User: The target is a BolA family transcriptional regulator from Alphaproteobacteria.

Target sequence: MDESTIYKKLYHCFKPSILKIENESHLHKNHPQSPKSGNSHFSIVIKSETFHGLSRLDSQRKIYAALNEELKGELHALRIKILY

Starting binder: DEVAEVARALQGGSRRERRRARRFLRRLADRLLREQGVRLSRRKRRELYRLFARFVAYDAGYDPEQGKSLDDYFILALAVV

Here is the predicted structure of the unmutated complex.
């Protein structure tokens, strides 16, 4: 699983007008709790009309659900900023 | 700020501090599961605890305009299991 996989899934699910993904795994490689893989930590900025009328919590739930398999596997941590 | 204190302990605390923070979150998750009437298999409970701690440790403070409570992170973790 890599950044490209995350990008494709989020585009498929939400067709965002803004989608910025940053691989932050290198910032956590020395943390005792972090996996040592290069694809473990990501931050996301996303804007999508599919979030219109939703709370930020509900919007984040949909994003986490779309990446469910990744979050259960190699994707150790994800932090999200949602633009409306 | 309770979320910030727990997140700091998980990210950069001593081994004792990290263990205490994880125990605190596990107890909180158990209480919240009881309150919502949610029953999970042993495997799913362990996954919930893992995700809950990871979401708090990494996401807390990222979007300062939209702070999340520990209950919010529990809901996010539960949605994944």
């Amino acid at each position: 699983m890599d950044e490209s996989t995350i990008y494709k899934k989020l585009y498929h699910c939400f067709k965002p007008s803004i989608l910025k993904i940053e691989n932050e795994s290198h910032l956590h490689k020395n943390h005792p709790q972090s996996p040592k893989s290069g694809n473990s930590h990501f931050s996301i900025v996303i804007k999508s009309e599919t979030f219109h009328g939703l709370s930020r919590l509900d919007s984040q739930r949909k994003i986490y659900a779309a990446l469910n398999e990744e979050l259960k596997g190699e994707l150790h941590a994800l932090r999200i900023k949602i633009l409306y | 700020d309770e979320v910030a204190e727990v997140a700091r302990a998980l990210q950069g605390g001593s081994r004792r501090e990290r263990r205490r923070a994880r125990r605190f979150l596990r107890r909180l998750a158990d209480r919240l599961l009881r309150e919502q009437g949610v029953r999970l298999s042993r495997r799913k409970r362990r996954e919930l605890y893992r995700l809950f701690a990871r979401f708090v440790a990494y996401d807390a403070g990222y979007d300062p305009e939209q702070g999340k409570s520990l209950d919010d992170y529990f809901i996010l973790a539960l949605a994944v299991v």

Model: All structures and effects on binding here are computed predictions, not measurements.

User: What consequence does the binder replacement L51M have for binding?

Model: Essentially none is predicted. In binder helix 3, Leu51 only grazes target Leu71, and methionine grazes target Leu71 and Lys72. Either hydrophobic side chain seems acceptable there. The starting binder remains the incumbent.

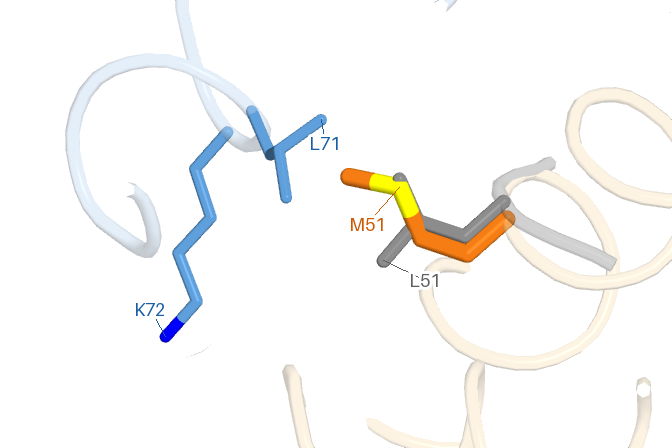
L51M beside target Leu71 and Lys72, with the old side chain gray, the new one orange and target residues blue. The close-ups each come from a single predicted structure, whose polar contacts are dashed; the text goes by what most predictions agree on, which may be fewer bonds.

User: Does Y62N give better affinity than the incumbent has?

Model: Yes, far better predicted affinity, making this mutant the incumbent. In helix 3, Tyr62 lies against target Ser43, Arg79, Ile80 and Lys81, whereas the smaller asparagine just brushes Ile80. The binder shifts: its Arg50 and Arg54 hydrogen-bond to the backbone of target Lys72 and Leu71, respectively, while its Tyr58 loses some packing. The benefit may come from this repositioning.

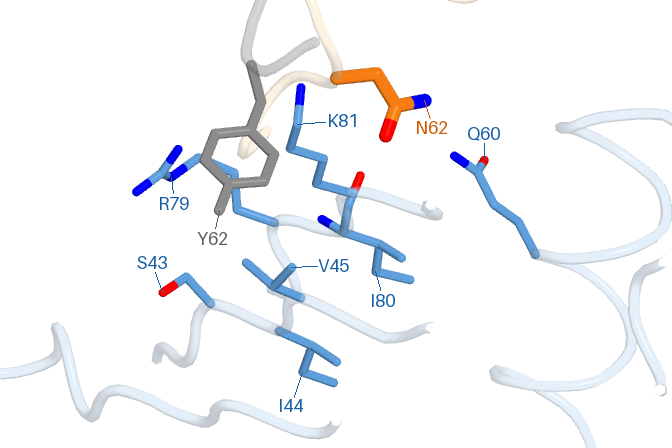
Y62N near target Ser43, Arg79, Ile80 and Lys81.

User: Does the L76T mutant outperform the incumbent?

Model: No, it is predicted to underperform badly. Leu76, in binder helix 4, nestles among target Leu57, Gln60, Arg61 and Tyr64. With threonine, no reliable pose emerges, probably because a short, polar side chain cannot fill that patch.

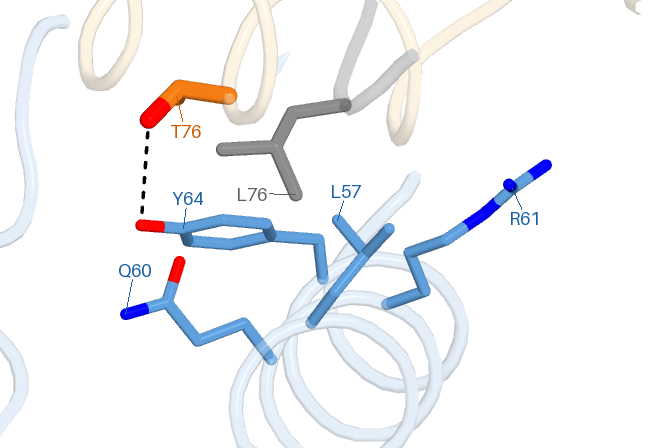
L76T with target Leu57, Gln60, Arg61 and Tyr64.

User: Would skipping G12N with N62Y mean missing a better binder?

Model: Yes, it is predicted to bind better and becomes the incumbent. In helix 1, Gly12 has no steady contact, while asparagine skims target Pro32. Position 62 trades its faint contact with target Ile80 for a new site, where tyrosine hydrogen-bonds to target Glu24 and the Phe42 backbone and packs against residues including His28, His41 and Arg79. That fit looks favorable, but neither replacement is tested alone on this incumbent. The mutant differs from the start only by G12N, whose light contact hardly explains the net gain.

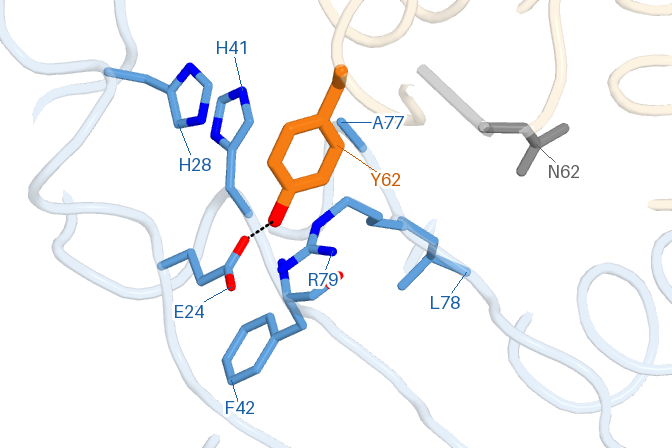
N62Y near target Glu24, His28, His41 and Arg79, with the old binder laid onto the new pose.

User: If the incumbent acquires D72N, which way does binding move?

Model: Sharply downward, the prediction says. Both side chains rest against target Leu57 from helix 4, but the pose shifts, and binder Glu47 and Leu51 lose hold of target Lys72. The negative charge may help orient the binder, though the local contact does not show how.

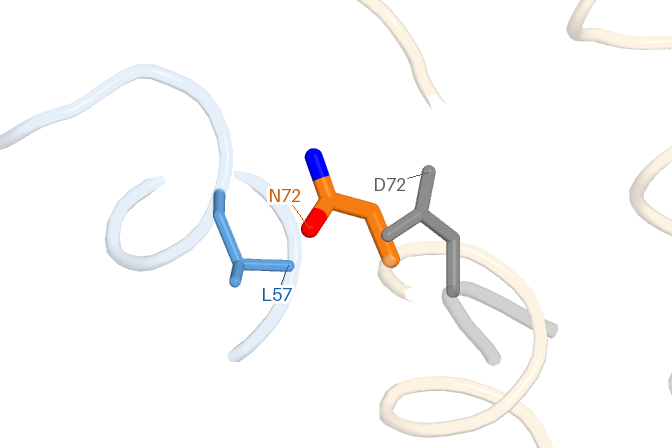
D72N beside target Leu57.

User: How would you describe the impact of D59E with K68I?

Model: Strongly negative, as modelled. Asp59 in helix 3 only brushes target Tyr64, Ala77 and Leu78, while the longer glutamate hydrogen-bonds to Tyr64. Binder loop position 68 grazes target Gln60 either way. These contacts leave the decline unexplained.

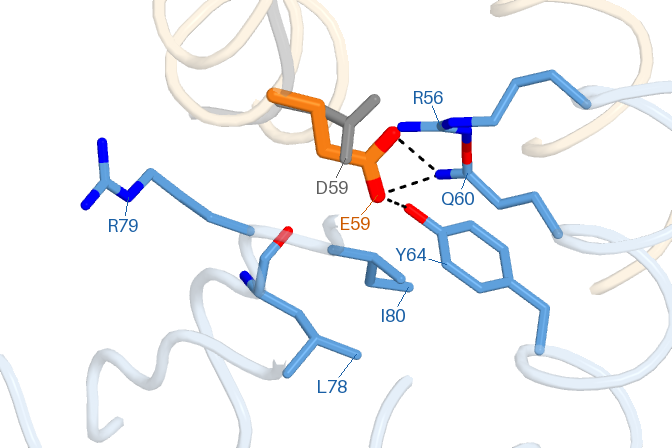
D59E near target Gln60, Tyr64 and Leu78, with the old binder laid onto the new pose.

User: What do R54A and D63A together do to binding?

Model: Predicted binding becomes much weaker. Arg54 in helix 3 hydrogen-bonds to the backbone of target Leu71 and Gly73 and leans on His76, while the binder's loop residue Asp63 meets target Arg79. Alanines lack that reach and polarity, and the mutant has no dependable pose. Either loss could be responsible.

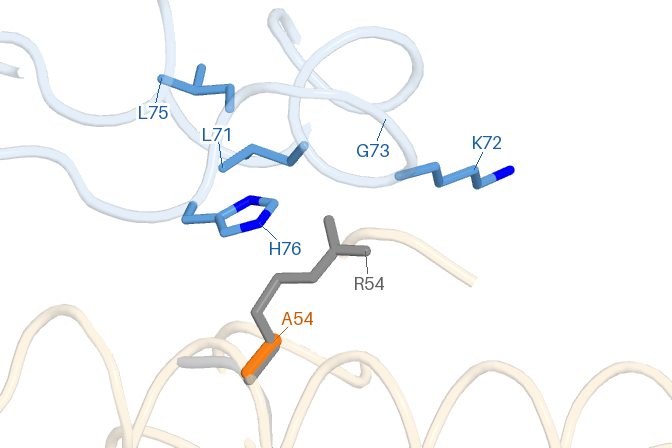
R54A near target Leu71, Gly73 and His76, with the mutant laid onto the earlier pose.

User: Does N12F with Y58D improve on the incumbent's affinity?

Model: Yes, computed affinity is better, and both replacements carry forward. Phe12 packs against target Pro32, which asparagine only skims. In helix 3, Asp58 keeps the tyrosine's contact with target His76 and adds a hydrogen bond, a natural pairing for carboxylate and histidine. Either or both may help.

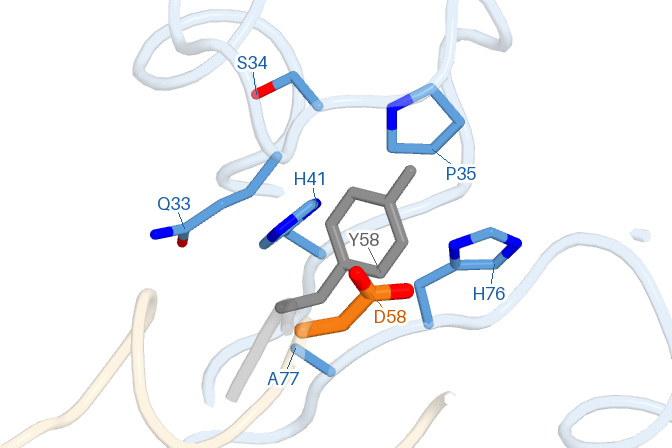
Y58D near target Gln33, His41, His76 and Ala77.

User: Does the mutant with F55V and V80L outperform the incumbent?

Model: No, it is expected to fall far short. Phe55 in helix 3 and Val80 in helix 4 both press on target Tyr64 and Leu71, and the mutant cannot be placed with confidence. Shrinking one and enlarging the other may spoil a shared hydrophobic fit.

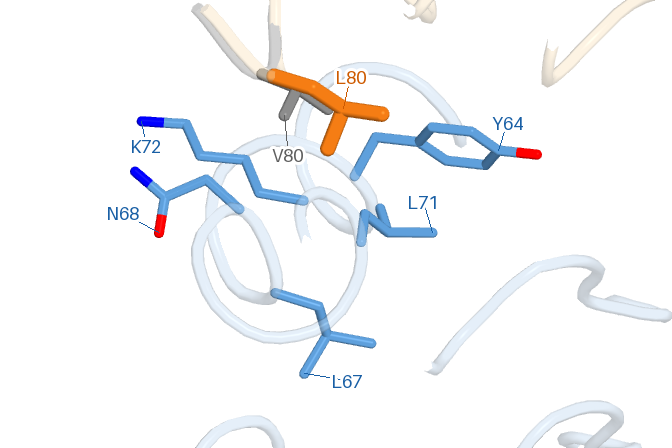
V80L near target Tyr64, Asn68, Leu71 and Lys72, with the mutant laid onto the earlier pose.

User: Would skipping G61Y mean missing a better binder?

Model: No, predicted binding declines steeply. Gly61 in helix 3 has no steady target contact. Tyrosine packs against and hydrogen-bonds to target His28, but binder Tyr62 loses target Glu24 and His41. The added ring seems to unsettle its neighbor.

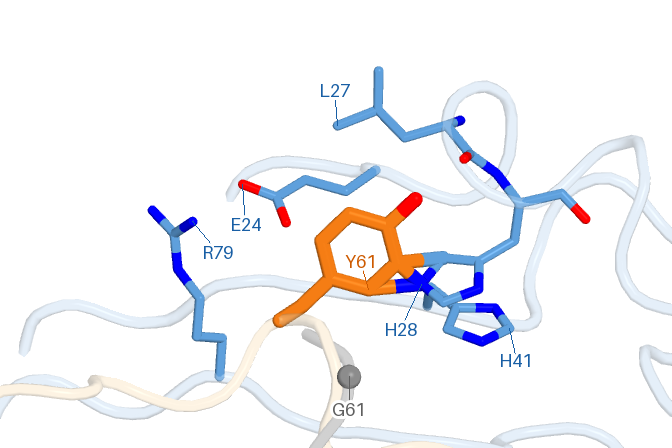
G61Y near target Glu24, His28 and His41, with the old binder laid onto the new pose.

User: Suppose the incumbent acquires E47R and G61Y together. Where does binding go?

Model: Far downward in the prediction, with no trustworthy pose. Glu47 in helix 3 forms a salt bridge with target Lys72, which arginine would likely repel. However, G61Y is already damaging alone, so the cost of reversing the charge is unclear.

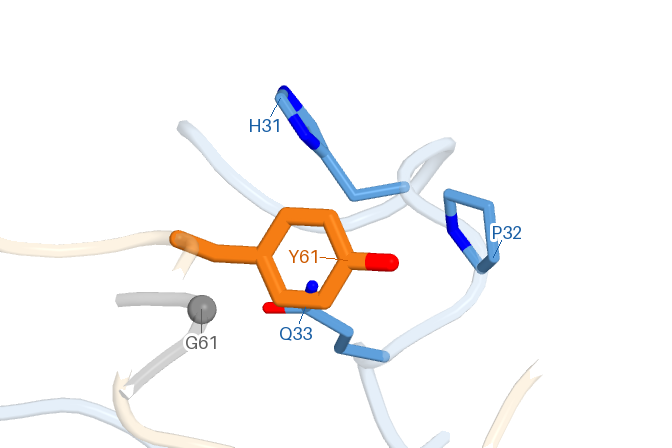
G61Y near target His31, Pro32 and Gln33, with the mutant laid onto the earlier pose.

User: What is the impact of Q11R with Y62Q?

Model: Very negative, as computed. Gln11 in helix 1 barely reaches target Gln33, whereas binder Tyr62 hydrogen-bonds to target Glu24 and packs broadly around His28 and His41. The mutant finds no convincing pose. Losing the ring is a plausible cause, but Q11R may contribute.

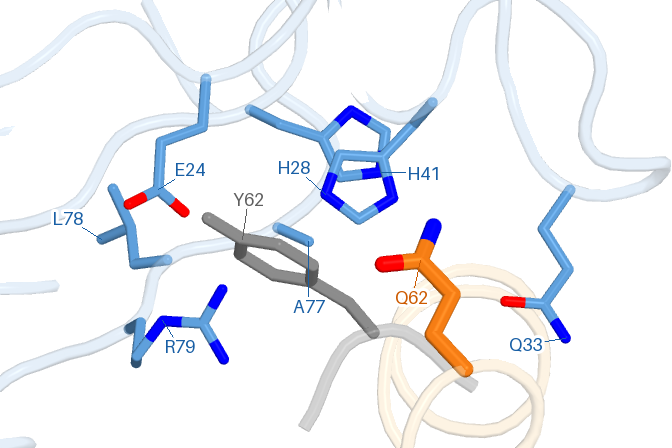
Y62Q near target Glu24, His28, His41 and Arg79, with the mutant laid onto the earlier pose.

User: What consequence does F12R have?

Model: Predicted binding is about unchanged, so the incumbent keeps Phe12. Arginine gives up the packing against target Pro32 and finds no steady partner, suggesting that this contact is dispensable.

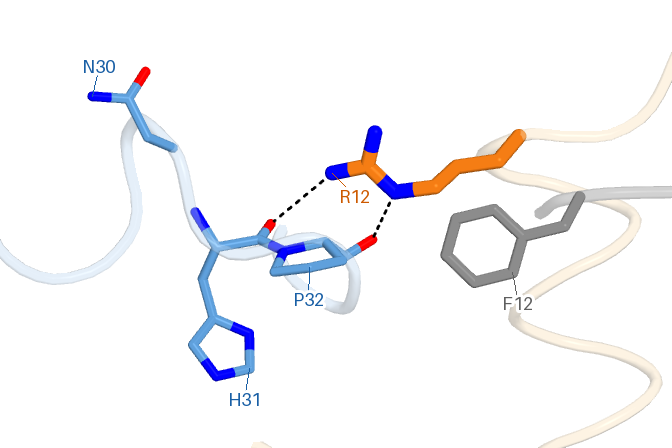
F12R near target Asn30, His31 and Pro32.

User: Does L51R with V80I give better affinity?

Model: No, much poorer predicted affinity. Arg51 keeps the leucine's packing against target Lys72 and adds a hydrogen bond to the Leu71 backbone. Ile80 retains most of the valine's partners but loses target Lys72, and binder Glu47 loses its salt bridge. Extra positive charge or bulk beside that lysine may be responsible.

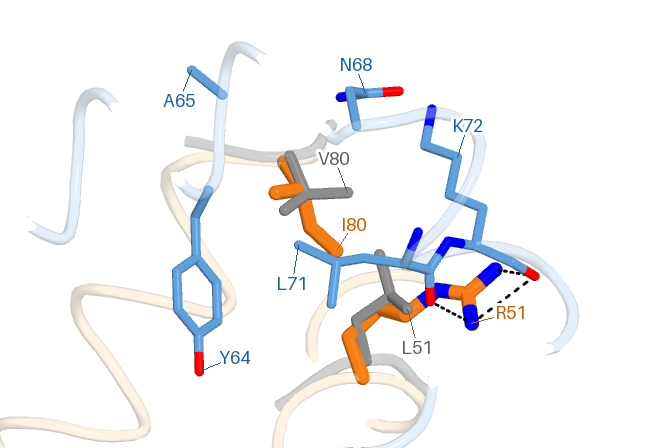
V80I and L51R near target Tyr64, Asn68, Leu71 and Lys72.

User: Does the R50Y mutant outperform the incumbent?

Model: No, they are predicted to perform alike, and Arg50 stays. From helix 3 it only grazes target Lys72, and tyrosine makes no lasting contact, so there seems little to lose.

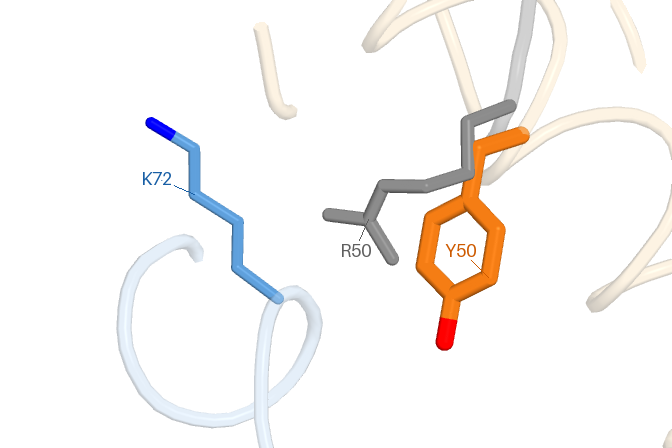
R50Y beside target Lys72.

User: Would skipping Y62T with V80I mean missing a better binder?

Model: No, modelled binding falls greatly, and the pose is uncertain. Threonine probably cannot span the tyrosine's site around target Glu24 and His41, while isoleucine adds bulk where valine meets target Tyr64 and Leu71. Their effects cannot be separated.

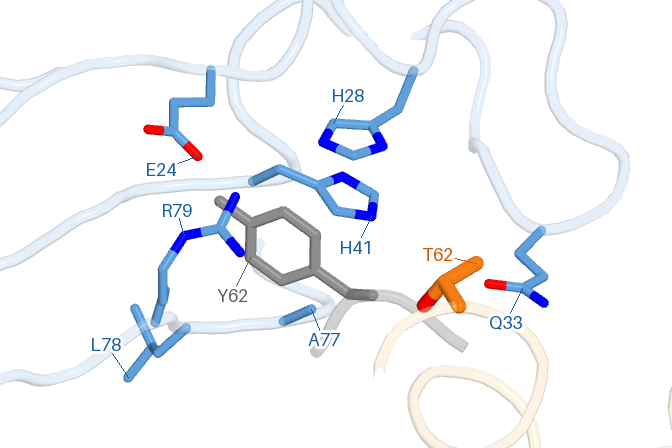
Y62T near target Glu24, His28, His41 and Arg79, with the mutant laid onto the earlier pose.

User: Which design ranks best overall?

Model: The incumbent with Phe12 and Asp58, its only differences from the start. It has a confident pose and far better predicted binding than the starting binder.

Its sequence: DEVAEVARALQFGSRRERRRARRFLRRLADRLLREQGVRLSRRKRRELYRLFARFVADDAGYDPEQGKSLDDYFILALAVV

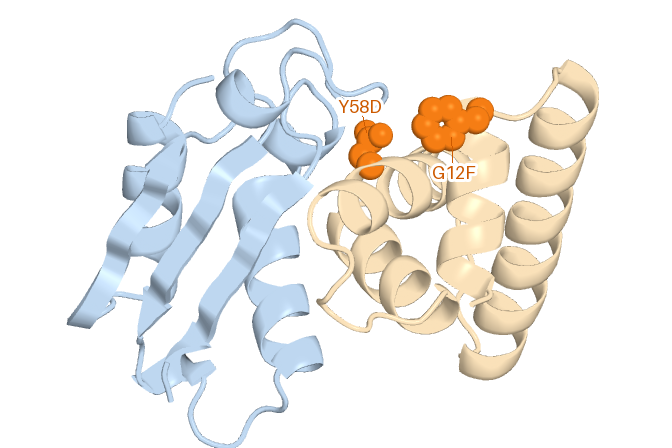
The final complex, with the target pale blue, the binder pale orange and side chains that differ from the start as orange spheres.

User: What does this target want from a binder?

Model: The predictions favor an interface carried by binder helices 3 and 4. Hydrophobic Phe55, Ile75, Leu76 and Val80 cover the target's helical face around Leu57, Arg61, Tyr64 and Leu71. Polar contacts flank them: binder Glu47 pairs with target Lys72, binder Arg54 reaches the target backbone at Leu71 and Gly73, and binder Asp58 hydrogen-bonds to target His76. In this pose, binder Tyr62 offers a ring to target His28 and His41 and a hydrogen bond to Glu24, although asparagine ranks higher in the starting context.

They also favor keeping binder position 61 small and position 72 acidic, while positions 12 and 50 tolerate some change. Avoid a short polar residue at 76, and be wary of resizing 55 and 80 or adding positive charge near target Lys72, though those last warnings rest on paired replacements.